# Editing an antibody Fv against an archaeal Lrp/AsnC family transcriptional regulator

Target sequence: MVDRASYEGVTAIVGLKIVPGMEDTVCNESGSLAGISHTFKSFGSFDVIVFLTLDHSDVPALLKRLKKVEGVLDVHPLKFVP

Starting Fv, numbered sequentially along each chain: VH: QVQLQESGPGLVAPSQSLSITCTVSGFSLTSYAVNWVRQPPGKGLEWLGMIVSDGSTAYNSALKSRLSISKDNSKSQVFLKMNSLHTDDTARYYCARQDDNALDYWGQGTTVTVSS VL: DIVLTQSPASLSASVGETVTITCRASGNVYYLLAWYQQKQGKSPQLLVYYASLLADGVPSRFSGSGSGTQYSLKINSLQPDDFGSYYCQHSWSSPYTFGGGTKLEIK

This is the structural model for those sequences.
């Protein structure tokens, strides 16, 4: 990675599908969870993209916590950084 | 309270079509995907396909040309149609709700026998 | 398509023993792996989702683990009620294939 300063330590990228109109709430609440470094509103198959800094073994618990955030309908890992 | 129940024809002749209805209660089809899974006698589970809350579908690639999944949100029903039946399609057919990327509630299944 | 290979295909064990069933994926499934128990004549029941989280009501003697392409289901202190078939399934990419199953017989 040539330019990684703003994404240093990212171990996984997760996509969220959400209730329409809840983008700000979901970004704010998911971004406050431990192990999440960035949240972005997105266009396409997912409404919010979340960047994780957790060890890979902690990902299952975080997926469940993300699913519990108000407005989140679905949670999909998109990529794991080795 | 979450329930799924399959209703199908029982006995069907080869080359004909199969139609099975999954009636759900306790959840909305606009919020959850529903999957179809079958199990031939004495064998394992085979994923057939799914319909997502927004109505989009995905199918088992080996069966895709013969399968159609649709739903009626207002009736809480999901439909499976399979064309050009063969005796190998004899199985117990299940519908199941998807939550947390897994199948958390299953119907009791309905047995379909394909025989002349 | 991702193929899930379960092993062993069958096993026998005594009450009180610990058993482990494995599921190997032909490609990474990124923790999107579930385990199901099916007792004879019954519908499957979800045991584990996200590779390691127990479904509601599942006894803590069941545990799932793994990552990448290698996943396992462990049953500690086997009970008579645990006999039946066990299946893994991934939900990473369509089609959401099942493993071939493992039949557990209790003696």
């Amino acid at each position: 990675m040539v330019d990684r300063a703003s994404y240093e330590g990212v171990t996984a990228i997760v996509g969220l599908k959400i209730v329409p109109g809840m983008e700000d709430t979901v970004c704010n609440e998911s971004g406050s969870l431990a192990g999440i470094s960035h949240t972005f509103k997105s266009f396409g198959s997912f409404d919010v993209i979340v960047f994780l800094t957790l060890d890979h073994s902690d990902v299952p618990a975080l997926l469940k916590r993300l699913k519990k955030v108000e407005g989140v309908l679905d949670v999909h890992p998109l990529k794991f950084v080795p | 309270q979450v329930q799924l129940q399959e209703s199908g024809p029982g006995l069907v002749a080869p080359s004909q079509s199969l139609s099975i209805t999954c009636t759900v209660s306790g959840f909305s089809l606009t919020s959850y995907a529903v999957n179809w899974v079958r199990q031939p006698p004495g064998k394992g589970l085979e994923w057939l396909g799914m319909i997502v809350s927004d109505g989009s579908t995905a199918y088992n690639s080996a069966l895709k040309s013969r399968l159609s999944i649709s739903k009626d949100n207002s009736k809480s029903q999901v439909f499976l149609k399979m064309n050009s039946l063969h005796t190998d399609d004899t199985a117990r057919y299940y519908c199941a709700r998807q939550d947390d990327n897994a199948l958390d509630y299953w119907g009791q299944g309905t047995t379909v026998t394909v025989s002349s | 398509d991702i193929v899930l290979t379960q092993s062993p295909a069958s096993l026998s064990a005594s009450v009180g023993e610990t058993v482990t069933i494995t599921c190997r994926a032909s490609g990474n499934v990124y923790y999107l792996l579930a385990w199901y128990q099916q007792k004879q004549g019954k519908s499957p029941q979800l045991l584990v989702y996200y590779a390691s989280l127990l479904a509601d009501g599942v006894p803590s003697r069941f545990s799932g683990s793994g990552s990448g392409t290698q996943y396992s289901l462990k049953i500690n202190s086997l009970q008579p009620d645990d006999f039946g078939s066990y299946y893994c399934q991934h939900s990473w990419s369509s089609p959401y294939t099942f493993g071939g199953g493992t039949k557990l017989e209790i003696k």

All structures and binding outcomes were predicted by computer rather than measured.

## Heavy V52L + heavy N101F + light W92F

Binding was evaluated for heavy V52L + heavy N101F + light W92F, which was predicted to hurt it badly. Heavy N101 in CDR-H3 had hydrogen-bonded to the backbone of target V75, light W92 in CDR-L3 had rested against target P77, and heavy V52 in CDR-H2 had no lasting contact. The variant could not be placed reliably. Phenylalanine cannot replace asparagine's side-chain hydrogen bond, but any of the edits might have been responsible.

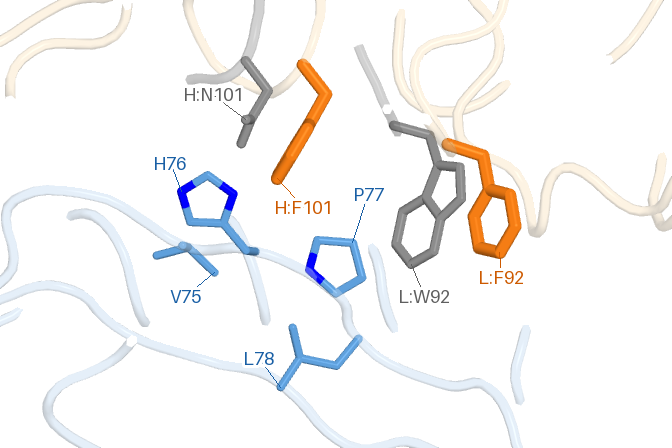
Heavy N101F + light W92F near target V75 through L78, with old side chains gray, new ones orange and target residues blue. Only one of the repeated predictions is pictured each time, with dashes for its possible hydrogen bonds; the text follows the consensus of the predictions, so the two can differ.

## Heavy D100P + light L32F

With heavy D100P + light L32F included, the binder was expected to fall far behind the starting design. Heavy D100 had formed a salt bridge with target K64, and light L32 in CDR-L1 had leaned on target P77. No dependable binding geometry emerged. Proline may have distorted CDR-H3, or phenylalanine may have crowded the interface.

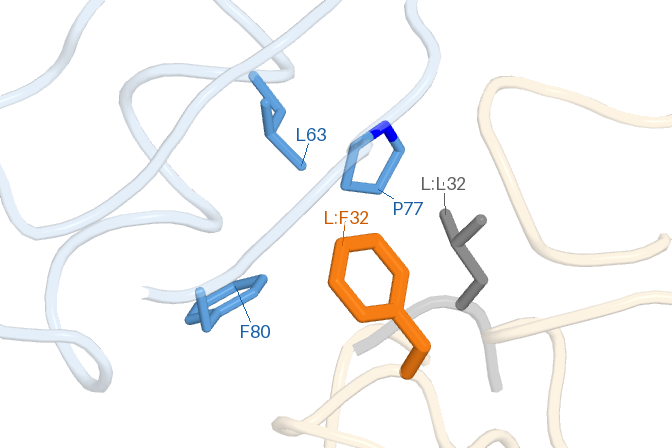
Light L32F with target L63, P77 and F80.

## Light Y30M

Consider light Y30M, which improved predicted binding. The tyrosine in CDR-L1 had packed against target F80, whereas methionine reached both F80 and P77. A flexible, nonpolar chain probably followed this hydrophobic surface better than a rigid ring. The edit was carried forward.

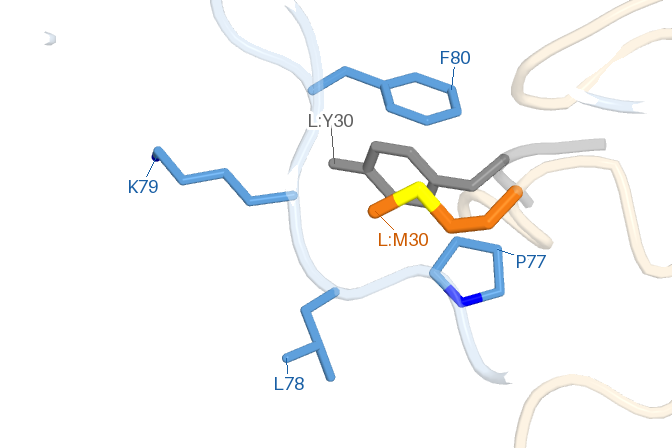
Light Y30M beside target P77, L78, K79 and F80.

## Heavy S53K

Heavy S53K was evaluated next and hurt predicted binding. The serine in CDR-H2 had only grazed target L73, while lysine hydrogen-bonded to that residue's backbone. The contacts did not explain the decline, though restraining a long, charged side chain may have cost more than the bond returned. Serine stayed.

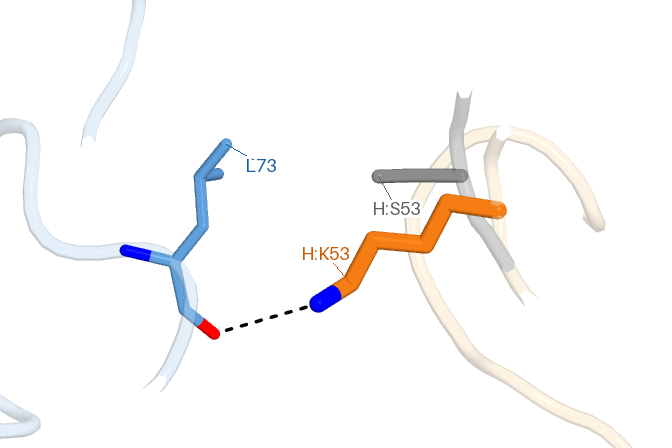
Heavy S53K next to target L73.

## Heavy S53V + heavy N101D + light L32A

A binder carrying heavy S53V + heavy N101D + light L32A was predicted to do much worse than the best design so far. In that design, heavy S53 brushed target L73, heavy N101 lightly touched target D74 and V75, and light L32 met target P77. The variant's position was uncertain. Aspartate could have repelled D74, and alanine could have left a gap at P77, but neither effect was isolated.

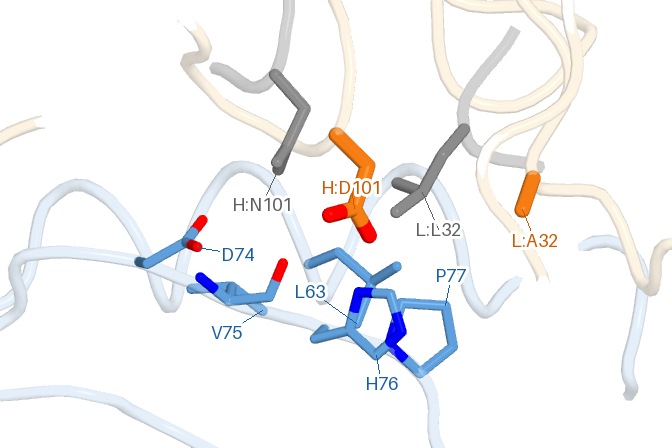
Heavy N101D + light L32A with target L63 and D74 through P77.

## Light Y31R + light L53N

Take light Y31R + light L53N, which sharply worsened modelled binding. Light Y31 in CDR-L1 had hydrogen-bonded to the backbone of target H56 while packing against target V59, P60 and F80. Light L53 in CDR-L2 had covered target P60 and K64. No trustworthy complex was found, perhaps because both edits put strongly polar groups against a largely nonpolar surface.

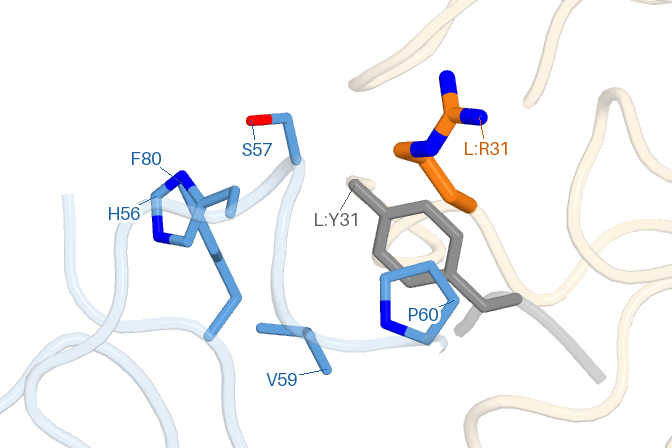
Light Y31R among target H56, S57, V59, P60 and F80.

## Heavy D99R + light Y49R

Binding was computed for heavy D99R + light Y49R, which weakened it greatly. Heavy D99 in CDR-H3 had formed a salt bridge with target K67, and the framework residue light Y49 had lain against target K64. The variant lacked a credible placement. Each arginine brought positive charge toward a target lysine, so repulsion was a plausible cause.

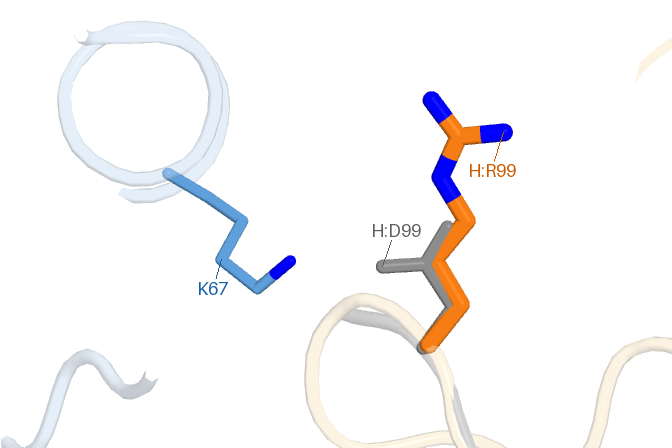
Heavy D99R near target K67, with the variant overlaid on the earlier design's pose.

## Light Y49F + light W92Y

With light Y49F + light W92Y, the binder was expected to outbind the best design so far by a wide margin. Light F49 packed against target K64 as tyrosine had, so the hydroxyl appeared dispensable. Light Y92 kept tryptophan's packing on target H76 but lost a backbone hydrogen bond to it. The salt bridge between heavy D100 and target K64 also disappeared.

These contacts did not account for the gain, and neither edit could be credited alone. Both were carried forward.

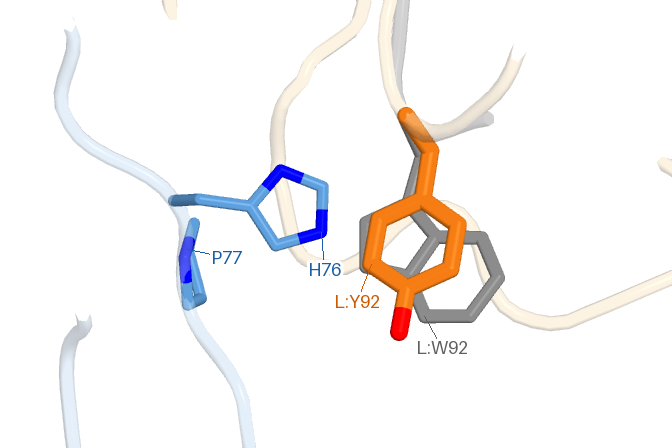
Light W92Y beside target H76 and P77.

## Light M30L + light S52T + light Y92T

Consider light M30L + light S52T + light Y92T, which made predicted binding much worse. Light L30 touched target P77, L78 and F80, just as methionine did in the best design so far. Light T52 in CDR-L2, like serine, only skimmed target P60. The clearest loss was at light 92, where threonine hardly reached target H76, suggesting that an aromatic ring mattered there. The salt bridge from heavy D100 to target K64 returned without rescuing the variant.

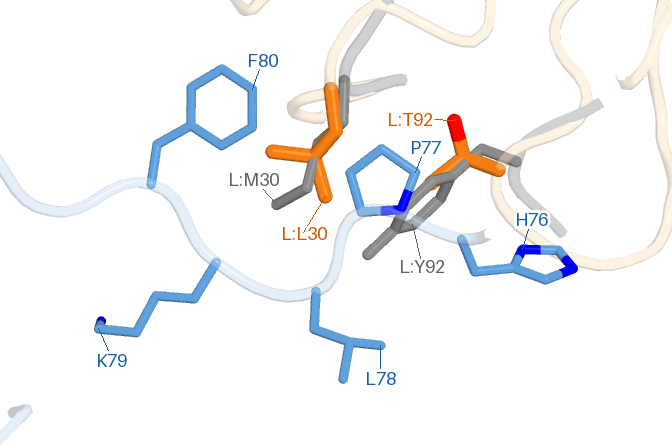
Light M30L + light Y92T along target H76 through F80.

## Heavy V52K

Heavy V52K, when evaluated, neither helped nor hurt predicted binding appreciably. Neither valine nor lysine made a persistent target contact, which probably explained why the added charge was tolerated. Valine was retained.

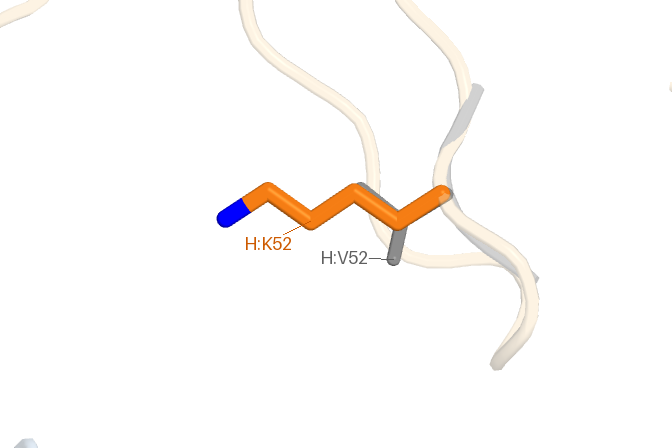
Heavy V52K, with no target residue close enough to be drawn.

## Heavy N101W

With heavy N101W, the binder was expected to trail the best design so far by a long way. The asparagine had hydrogen-bonded to target D74, and the tryptophan variant had no reliable placement. This single edit, together with the earlier variants containing phenylalanine and aspartate, suggested a need for a small, neutral hydrogen-bond donor.

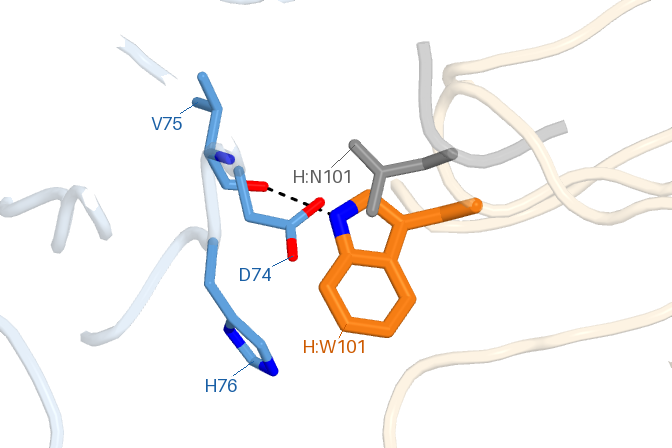
Heavy N101W near target D74, V75 and H76.

## Light L32I + light S52Q + light Y96S

Take light L32I + light S52Q + light Y96S, which strengthened modelled binding. Light I32 preserved leucine's contact with target P77. Where serine had scarcely reached target P60, light Q52 packed against it and hydrogen-bonded to the backbone of target S57. Light 96 in CDR-L3 had no stable contact before or after. Meanwhile, light Y92 gained packing on target P77 and a hydrogen bond to its backbone.

Glutamine's longer reach may have helped, but the edits were not separated. All three were carried forward.

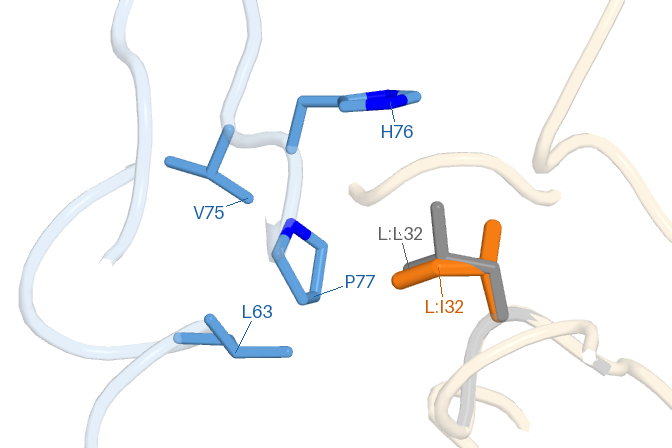
Light L32I with target L63, V75, H76 and P77.

## Light Y31L + light F49Q + light Y92M

Binding was evaluated for light Y31L + light F49Q + light Y92M, which was predicted to damage it severely. Light Y31 had engaged target H56, P60 and F80, light F49 had met target K64, and light Y92 had spanned target H76 and P77. The variant could not be positioned with confidence. Losing these aromatic faces together probably removed too much packing.

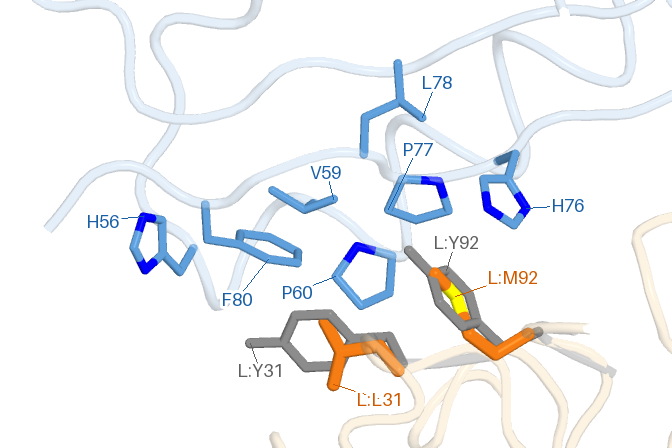
Light Y31L + light Y92M near target H56, P60, H76, P77 and F80, with the variant overlaid on the earlier design's pose.

## Heavy D99K + heavy D100F + light Y31F

A binder containing heavy D99K + heavy D100F + light Y31F was predicted to lag far behind the best design so far. Heavy D99 had paired with the charge of target K67, heavy D100 had packed against that lysine, and light Y31 had hydrogen-bonded to target H56. No convincing complex resulted. Charge reversal near K67 and loss of the tyrosine hydroxyl were both possible causes, so the hydroxyl's own value remained unsettled.

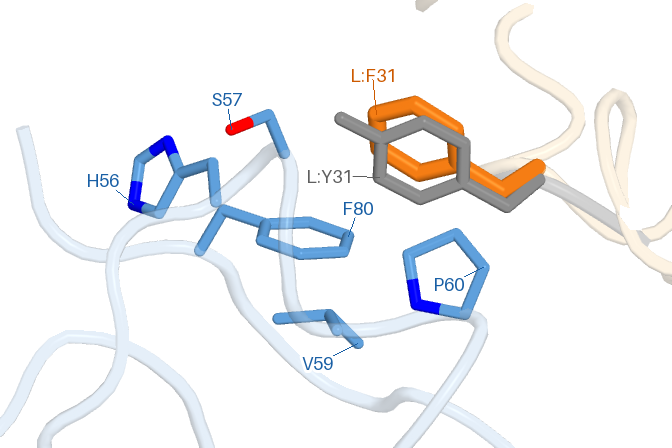
Light Y31F near target H56, P60 and F80, with the variant overlaid on the earlier design's pose.

## Light Y31N

Consider light Y31N, which greatly reduced predicted binding. Tyrosine had combined a hydrogen bond to the backbone of target H56 with packing on target H56, P60 and F80. With asparagine, the binding geometry became uncertain. Asparagine can form hydrogen bonds, but it probably lacked the necessary reach and nonpolar surface. This edit isolated a position at which arginine, leucine and phenylalanine had also appeared in much poorer variants.

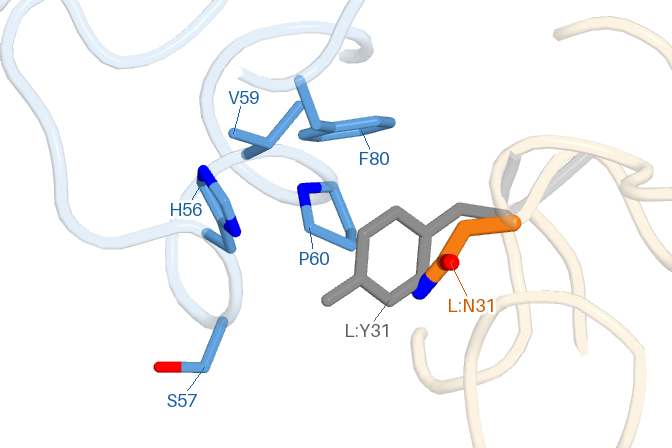
Light Y31N near target H56, P60 and F80, with the variant overlaid on the earlier design's pose.

## Light L53K

Light L53K was evaluated and proved very harmful to computed binding. Leucine had packed against target P60 and K64, and the lysine variant found no dependable position. Repulsion from K64 may have contributed. Since the earlier variant with neutral asparagine also fared badly, loss of a hydrophobic contact was an explanation that fit both.

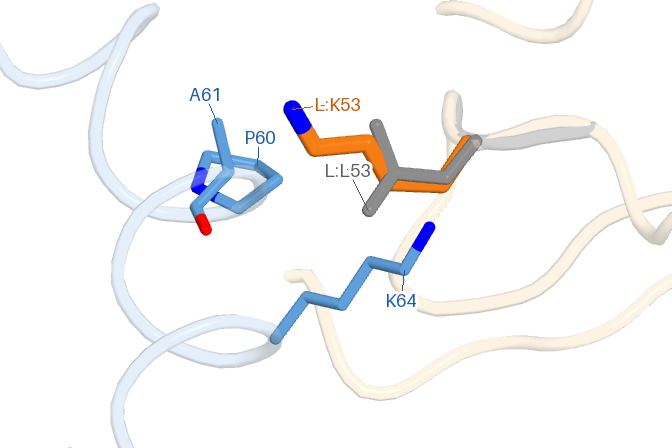
Light L53K near target P60, A61 and K64, with the variant overlaid on the earlier design's pose.

## The final design and what the target wanted

The best design overall carried light Y30M + L32I + Y49F + S52Q + W92Y + Y96S, with the heavy chain unchanged. It was predicted to bind far better than the starting design, through a confidently modelled interface.

Final sequence: VH: QVQLQESGPGLVAPSQSLSITCTVSGFSLTSYAVNWVRQPPGKGLEWLGMIVSDGSTAYNSALKSRLSISKDNSKSQVFLKMNSLHTDDTARYYCARQDDNALDYWGQGTTVTVSS VL: DIVLTQSPASLSASVGETVTITCRASGNVMYILAWYQQKQGKSPQLLVFYAQLLADGVPSRFSGSGSGTQYSLKINSLQPDDFGSYYCQHSYSSPSTFGGGTKLEIK

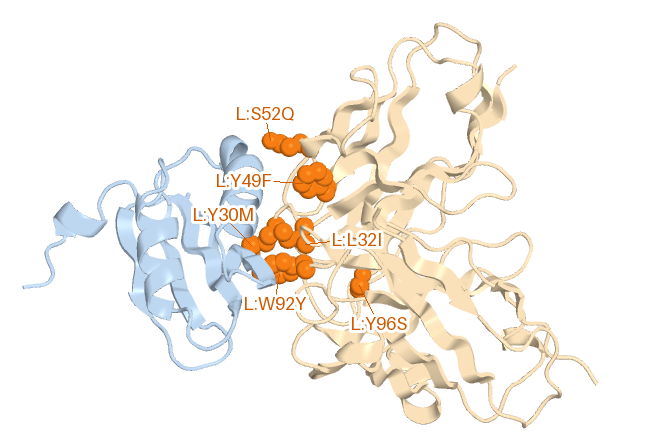
The whole final complex, with the target pale blue, the binder pale orange and side chains that differ from the start as orange spheres.

The predictions favored a largely aromatic and nonpolar light-chain surface. Single edits gave the firmest evidence: tyrosine at light 31 to bridge target H56, P60 and F80, hydrophobic leucine at light 53 against target P60 and K64, and flexible methionine at light 30 along target P77, L78 and F80.

Combined edits supported aliphatic light I32 on target P77, aromatic light F49 on target K64, aromatic light Y92 across target H76 and P77, and a long polar side chain, light Q52, reaching the backbone of target S57. Light Y50 packed against target P60, L63, K64 and V75 but was never varied.

On the heavy chain, the predictions favored a small amide, N101, hydrogen-bonding to target D74 and V75. They also favored keeping acidic D99 opposite target K67, although it was never edited alone.

They argued against positive charge facing target K64 or K67, bulk at heavy 101, lysine at heavy 53, and loss of the rings at light 31 and 92. An extra hydrogen bond or salt bridge did not by itself ensure better predicted binding.